# Editing a minibinder against CheW

The target is the chemotaxis protein CheW from Nocardioides.

Target sequence: MSQYCTFALDGHVFGVPVSSVQEVLRSQDLTVVPLAPDEIAGLLNLRGQIVTMLELRARLGLPPREPDAPSVNVVVKSPDGSAVSLVVDEIGDVLAPSRDAFEAPPDTVPASIRSLVTRVCKLDTHLMLLLDTERAVTSEGMS

Starting binder: HKMTFKERLEKQFEEVKEDAKEEGESEEEAEQSLEVVAQTLYIRGLSKGEKSREELLEDLKEVMTDEQFEKFLDFLKFR

Backbone model:
Amino acid sequence: MSQYCTFALDGHVFGVPVSSVQEVLRSQDLTVVPLAPDEIAGLLNLRGQIVTMLELRARLGLPPREPDAPSVNVVVKSPDGSAVSLVVDEIGDVLAPSRDAFEAPPDTVPASIRSLVTRVCKLDTHLMLLLDTERAVTSEGMS
Amino acid sequence: HKMTFKERLEKQFEEVKEDAKEEGESEEEAEQSLEVVAQTLYIRGLSKGEKSREELLEDLKEVMTDEQFEKFLDFLKFR
Repeated sequence: MSQYCTFALDGHVFGVPVSSVQEVLRSQDLTVVPLAPDEIAGLLNLRGQIVTMLELRARLGLPPREPDAPSVNVVVKSPDGSAVSLVVDEIGDVLAPSRDAFEAPPDTVPASIRSLVTRVCKLDTHLMLLLDTERAVTSEGMS
Repeated sequence: HKMTFKERLEKQFEEVKEDAKEEGESEEEAEQSLEVVAQTLYIRGLSKGEKSREELLEDLKEVMTDEQFEKFLDFLKFR
């Protein structure tokens, strides 16, 4: 498990293990869920499978995306065997950093983000924040 | 020298294969990882706009086996 799928949210770079990802796809038509919390972007029909779309900006306490800005769906495997689509701003590179490039998240990372980040990886000009996908997709991780 | 799309794809395909050998992953797990890598880099390639969709698909065809590429095209048809 040495490869990471990377993506951007509000100028921050996040990563998830490639093995945690079911698929990556561009913007899709969604079904709006009336009265849903801000963290629920909608529902995605993926070949007959209904998948919750999680607005990751809201989950991380980040400002909402600009209206009509494009987004990408990173569909991750949930702990209960289902799938959840992470709605992100932009897909990045696939990276395979060495194990000694990872370290604990520094205190300068905002608390709302840090609570869902397991480690950080130093890249040439910025950090990659390793998302705790299990916590991110469950409501229990929100507190 | 910045890596081209094709070079990125080749590199990450090799990384998946090497990791699968070292970790003892099944053939199915390794193929799933290759699919995710291809999807990620393809969508990244589209958003950067340096190559056309057709050029990206030609690069994928050159790196993938015939079976892998046909499966990738089937994936795109659901979009």

All structures and changes in binding here come from computation, not measurement.

## Helix 2 and its flanks

What does Q39R+F78D do? Binder Gln39 lies against target Glu23 and hydrogen-bonds to the Val24 backbone; binder Phe78 has no lasting contact. Predicted binding is greatly reduced relative to the parent, the best design so far. Arg39 forms a salt bridge with target Glu23 but loses the backbone bond, which may matter more.

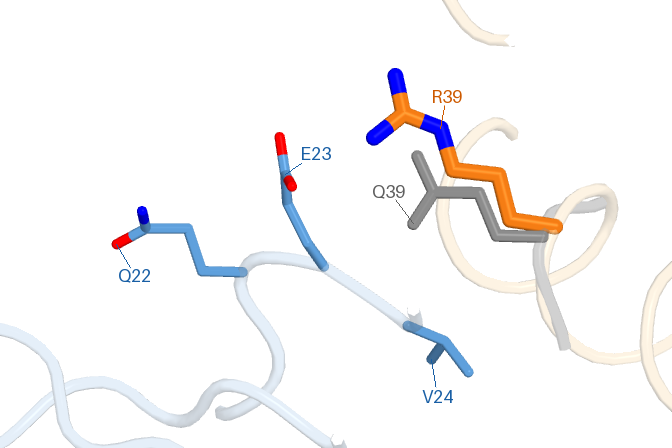
Q39R near target Glu23 and Val24, with the old side chain gray, the new one orange and target residues blue. These views use one predicted model apiece and draw its polar contacts as dashes; the discussion ignores those that don't recur across predictions.

How does T40L+F78Y fare? Binder Thr40 rests on target Cys5, Ile91 and Val94, while Phe78 of the binder lacks a steady partner. Predicted binding falls sharply. Leu40 adds target Val24 and Tyr78 reaches target Arg47, but binder Val37 and Leu41 leave target Val94. The larger leucine may wedge the helix away.

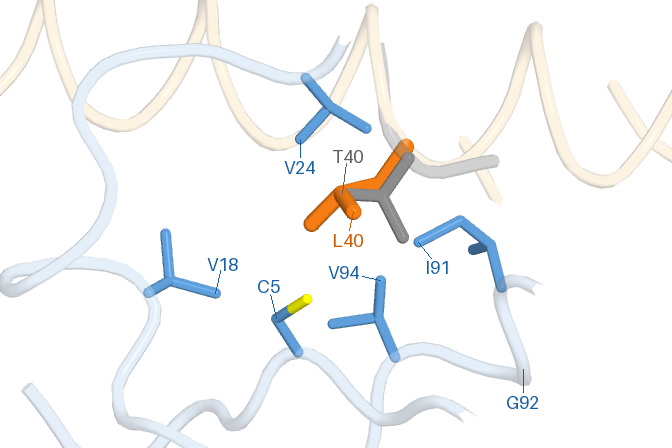
T40L among target Cys5, Val24, Ile91 and Val94.

What about D19E+E23K, in helix 1? Binder Asp19 touches target Met1 and bonds to its backbone; binder Glu23 holds nothing steadily. Predicted binding is essentially unchanged, so the parent stays. Glu19 bonds to target Ser2 instead, which Lys23 grazes, suggesting an even trade.

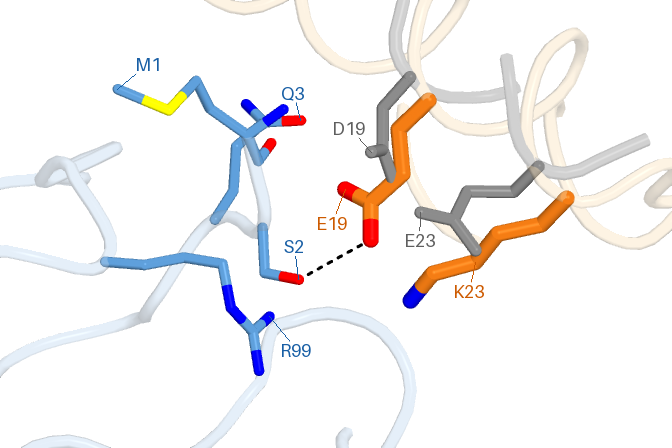
D19E+E23K beside target Met1, Ser2 and Gln3.

What follows from V37F+I43N? Binder Val37 contacts target Val18 and Val94, and binder Ile43 meets target Val24, Leu25, Arg26 and Ile91. Predicted binding is greatly reduced. The binder cannot be placed reliably, so crowding by phenylalanine and a polar asparagine on a greasy surface are only possible explanations.

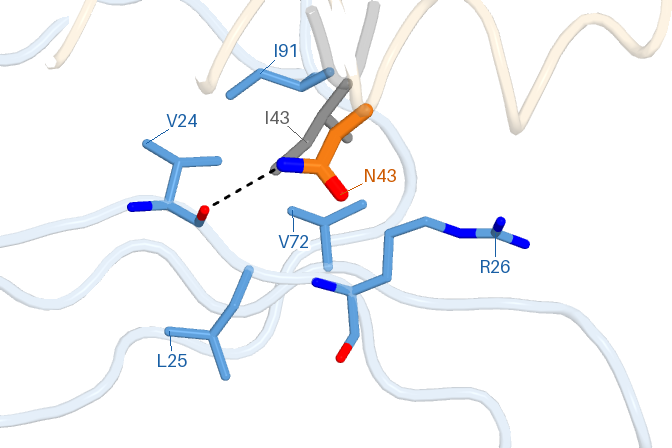
I43N with target Val24, Leu25, Arg26 and Ile91.

Does E25K+Q39Y make a difference? The binder's loop residue Glu25 brushes target Met1, and its Gln39 holds target Glu23 and the Val24 backbone. This step reduces predicted binding steeply. Lys25 has no steady contact, and Tyr39 still lies on target Glu23 but lacks the backbone bond, again a plausible cost.

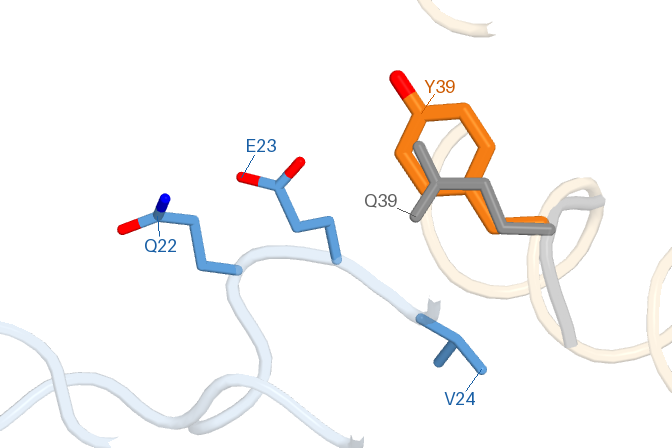
Q39Y beside target Gln22, Glu23 and Val24.

What happens with E15S+Q39F+I43M+R79W? Binder Glu15 touches target Gln3, while binder Gln39 and Ile43 cover target Glu23 through Arg26 and Ile91. Binder Arg79 pairs with target Glu23 and touches Leu25. Predicted binding drops far below the parent's. No dependable arrangement emerges to explain why, though phenylalanine cannot supply Gln39's side-chain hydrogen bond.

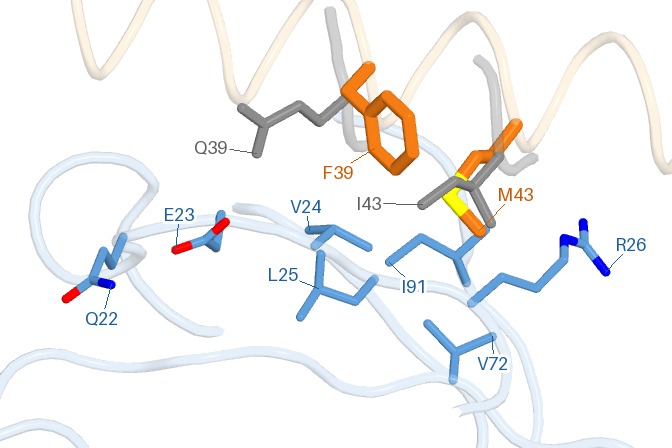
Q39F+I43M along target Glu23, Val24, Leu25 and Ile91.

## Around target Leu25 and Arg26

What comes of E25L+I43A? Binder Glu25 skims target Met1, and binder Ile43 sits against target Val24, Leu25, Arg26 and Ile91. Predicted binding is about the same, and the parent is kept. Leu25 and Ala43 make only glancing contacts. Either isoleucine's bulk is dispensable, or new bonds from helix 1 to the backbone of target Met1 and Ser2 may compensate.

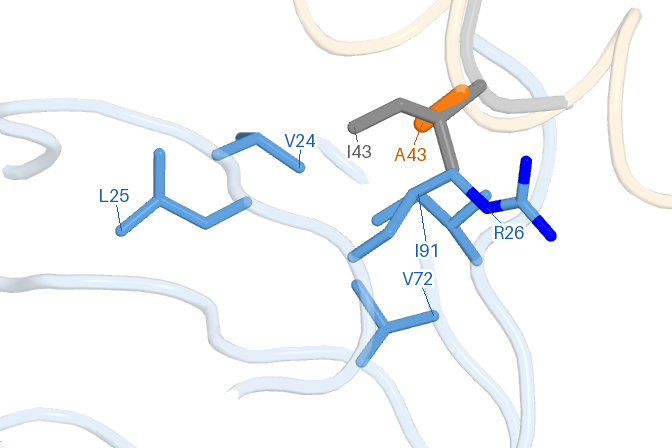
I43A facing target Val24, Arg26 and Ile91.

Where does D19N+R79Q lead? Binder Asp19 holds target Met1. Binder Arg79 touches target Leu25 and forms a salt bridge with target Glu23, but also lies near the target's positive Arg47. Predicted binding improves, and both edits enter the parent. Asn19 keeps the old contacts, while Gln79 bonds to the backbone of target Arg26. That bond and relief from charge repulsion may outweigh the lost salt bridge, although neither edit is tested alone.

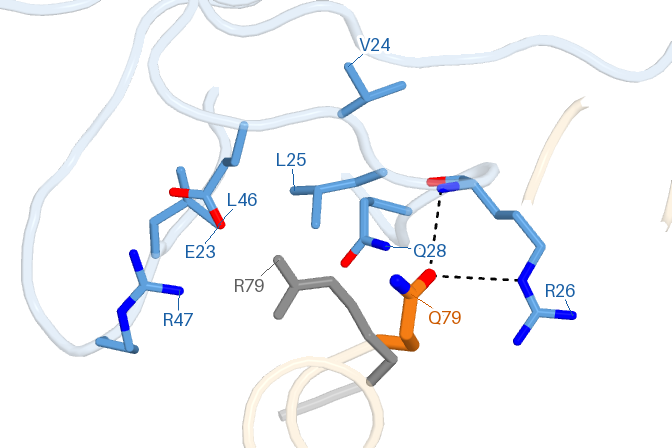
R79Q near target Glu23, Leu25, Arg26 and Arg47.

## Around target Gln3, Val21 and Val94

How does N19F+V36Y+F78D+Q79Y compare? Binder Asn19 and Gln79 bond to the backbones of target Met1 and Arg26, respectively. Binder Val36 meets target Val18 and Val21, and binder Phe78 now rests on target Arg47. Predicted binding is much reduced. All three new rings find contacts, but Phe19 loses the backbone bond, and binder Gln12 and Glu15 release target Gln3. The added bulk may displace helix 1.

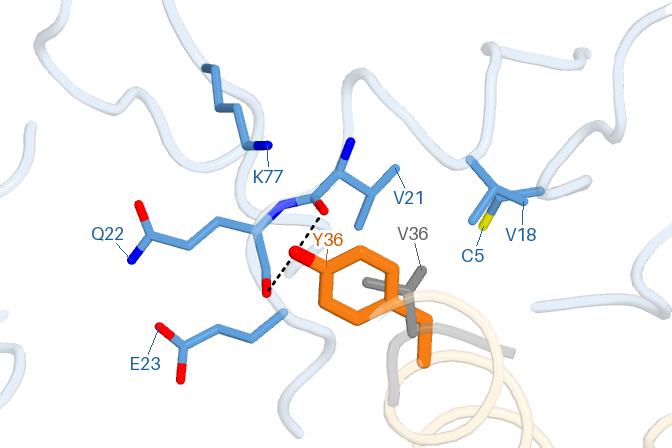
V36Y beside target Val18, Val21 and Gln22.

What is the effect of Q12H+V16A+V36I+L41A? Binder Gln12 bonds to target Gln3 and the Val94 backbone. The binder's Val16 grazes target Gln3, its Val36 meets target Val18 and Val21, and its Leu41 covers target Val94. There is a large reduction in predicted binding. Ile36 gains neighbours and Ala16 a backbone bond, but His12 loses the side-chain bond to target Gln3, and Ala41 loses contact. Binder Arg8 also loses its salt bridge to target Asp93. These losses probably add up.

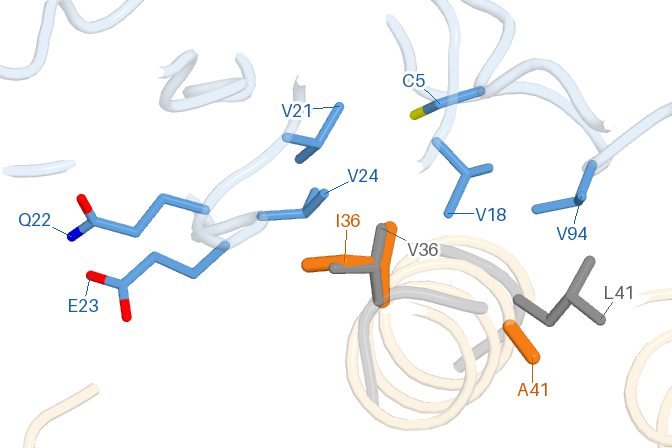
V36I+L41A with target Val18, Val21 and Val94.

And Q12P+F78Q? Binder Gln12 links target Gln3 and Val94, and binder Phe78 leans on target Arg47. Predicted binding is reduced. Pro12 still touches target Val94 but has no side-chain hydrogen bonds, and Gln78 hardly reaches target Arg47. The missing bonds, or proline's tendency to disturb a helix, could be responsible.

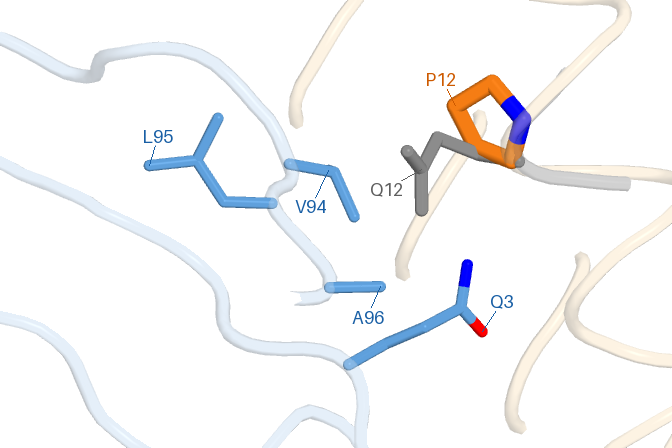
Q12P near target Gln3 and Val94.

What does Q32N+V36I+I43L+F78L bring? Binder Gln32 bonds to the backbone of target Gln22. The binder's Val36 touches target Val18 and Val21, its Ile43 target Val24 through Arg26 and Ile91, and its Phe78 target Arg47. Predicted binding holds roughly level, leaving the parent in place. Asn32 loses its bond and Leu43 leaves target Ile91, while Ile36 adds target Gln22 and Leu78 reaches target Leu25 and Gln28. Gains and losses seem to cancel.

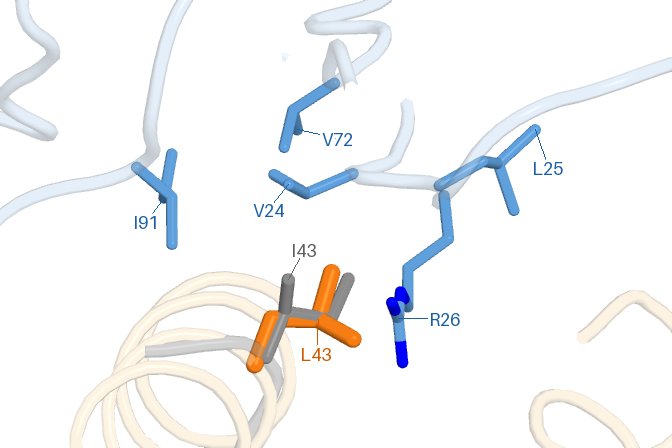
I43L against target Val24, Leu25 and Arg26.

How does R8E+Q12R+V36I+R44K turn out? Binder Arg8 pairs with target Asp93, and binder Gln12 bonds to target Gln3 and Val94. The binder's Val36 meets target Val18 and Val21, and its Arg44 lies over target Gly92 and Asp93. This step reduces predicted binding. Lys44 gains a salt bridge to target Asp93, but Glu8 puts a negative charge beside that same aspartate, and Arg12 loses the bonds to target Gln3. Those two are likelier causes than Ile36, which the previous step tolerates.

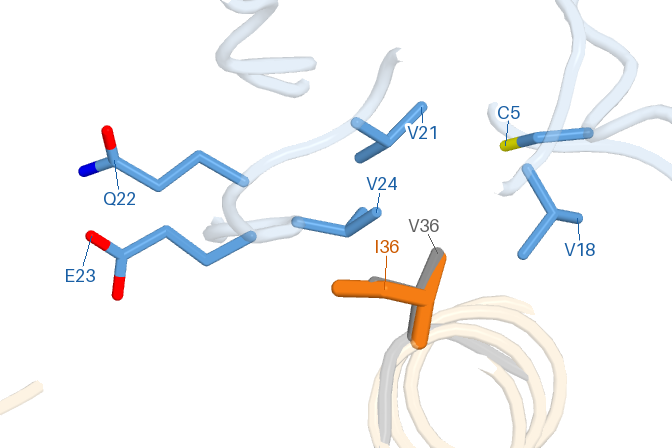
V36I next to target Val18, Val21 and Gln22.

What results from E15I+V16A+V37I+F75W? Binder Glu15 rests on target Gln3 and Ala96, with binder Val16 just brushing that glutamine. The binder's Val37 touches target Val18 and Val94, and its Phe75 target Leu25. Predicted binding is improved, and all four edits carry forward. Each position keeps its partners, and Trp75 adds a hydrogen bond to the backbone of target Val24. The indole NH and fuller nonpolar packing by the isoleucines may both help, but their shares cannot be separated.

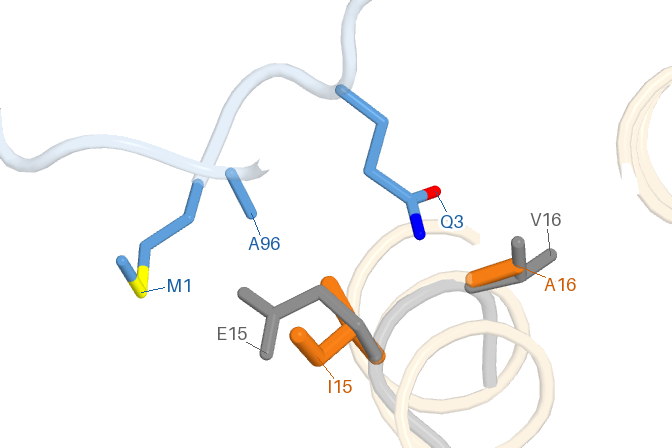
E15I+V16A near target Met1, Gln3 and Ala96.

## The target strands carrying Val24 and Asp93

What does N19Q+W75Y change? Binder Asn19 bonds to the backbone of target Met1; binder Trp75 bonds to that of target Val24 and covers Leu25. Predicted binding is practically unchanged, so neither edit is kept. Gln19 loses its bond, while Tyr75 preserves tryptophan's contacts, suggesting that either aromatic hydrogen-bond donor can serve.

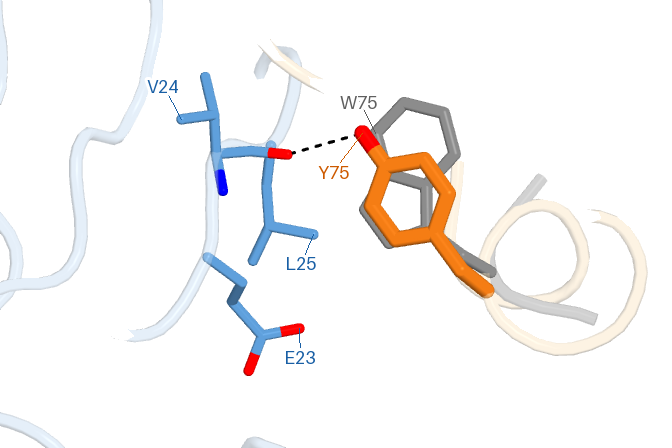
W75Y beside target Glu23, Val24 and Leu25.

How does the design respond to Q12E+A16R+V36L+R44Y? Binder Gln12 bridges target Gln3 and Val94, and binder Ala16 skims target Gln3. The binder's Val36 sits on target Val18 and Val21, and its Arg44 on target Gly92 and Asp93. Predicted binding is heavily reduced. Arg16, Leu36 and Tyr44 retain the old partners, but Glu12 and binder Ile37 leave target Val94. Binder Thr40 and Gln32 also lose target Cys5 and Gln22, respectively, suggesting that both helices sit less snugly.

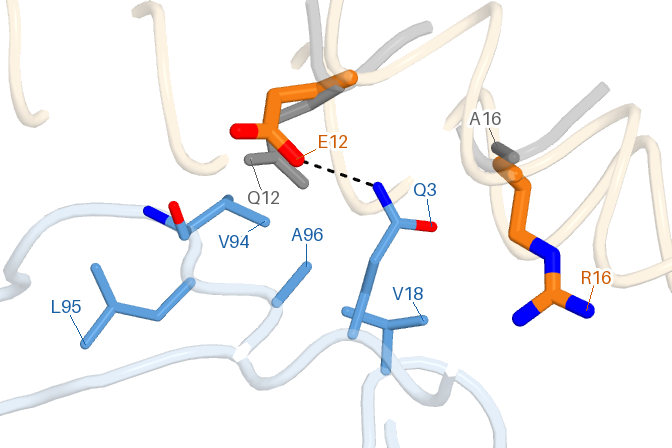
Q12E+A16R with target Gln3, Val94 and Ala96.

What about I15K+V36L? Binder Ile15 lies against target Gln3 and Ala96, and binder Val36 against target Val18 and Val21. Predicted binding declines. Lys15 keeps only target Ala96; Leu36 adds target Glu23, but binder Ile37 loses target Val18. Lysine may pack less well, or leucine may shift its neighbour.

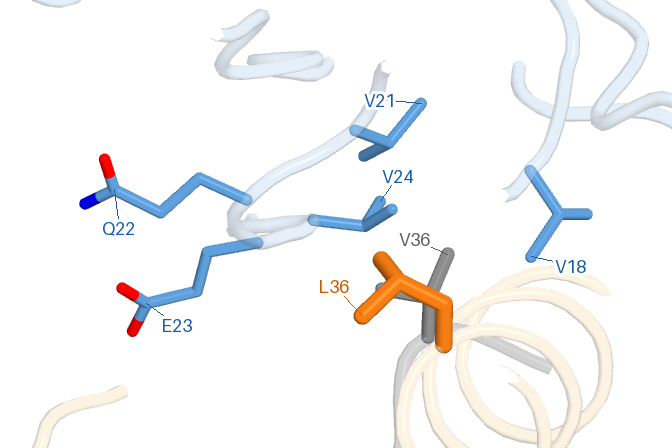
V36L among target Val18, Val21 and Glu23.

What does Q39E+R44K+W75V+Q79W produce? Binder Gln39 and Trp75 bond to the backbone of target Val24, and binder Gln79 to that of target Arg26. Binder Arg44 covers target Gly92 and Asp93. Predicted binding is reduced. Glu39 keeps its bond but faces the like charge of target Glu23, while Val75 and Trp79 lose their backbone bonds. These costs apparently exceed any benefit from Lys44's salt bridge with target Asp93.

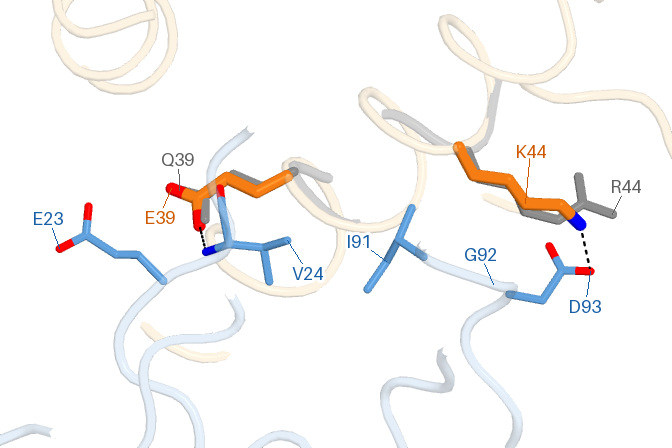
Q39E+R44K near target Glu23, Val24, Gly92 and Asp93.

## The whole interface

The best design by predicted binding carries E15I+V16A+D19N+V37I+F75W+R79Q.

Final binder: HKMTFKERLEKQFEIAKENAKEEGESEEEAEQSLEVIAQTLYIRGLSKGEKSREELLEDLKEVMTDEQFEKFLDWLKFQ

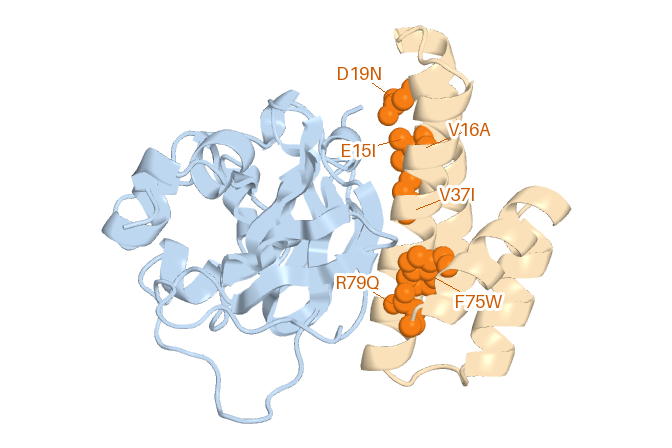
The final complex, with the target pale blue, the binder pale orange and side chains that differ from the start as orange spheres.

The predictions favor a binder that hydrogen-bonds to CheW's exposed backbone: Gln12 to target Val94, Gln39 and a tryptophan or tyrosine at 75 to target Val24, and Gln79 to target Arg26. They also favor compact, branched side chains at binder positions 36, 37 and 40, over target Cys5, Val18, Val21, Ile91 and Val94. Binder Leu41 and Ile15 extend this packing, and binder Arg8 supplies a positive partner for target Asp93. Binder positions 19, 32 and 43 tolerate some variation.

Because every step combines edits, the warnings are inferences. The predictions argue against aromatic bulk at binder positions 36, 37 and 39, leucine at 40, replacing Gln12, and like charges beside target Glu23, Arg47 or Asp93. Extra contacts at one position often fail to improve predicted binding when backbone bonds or neighbouring packing are lost.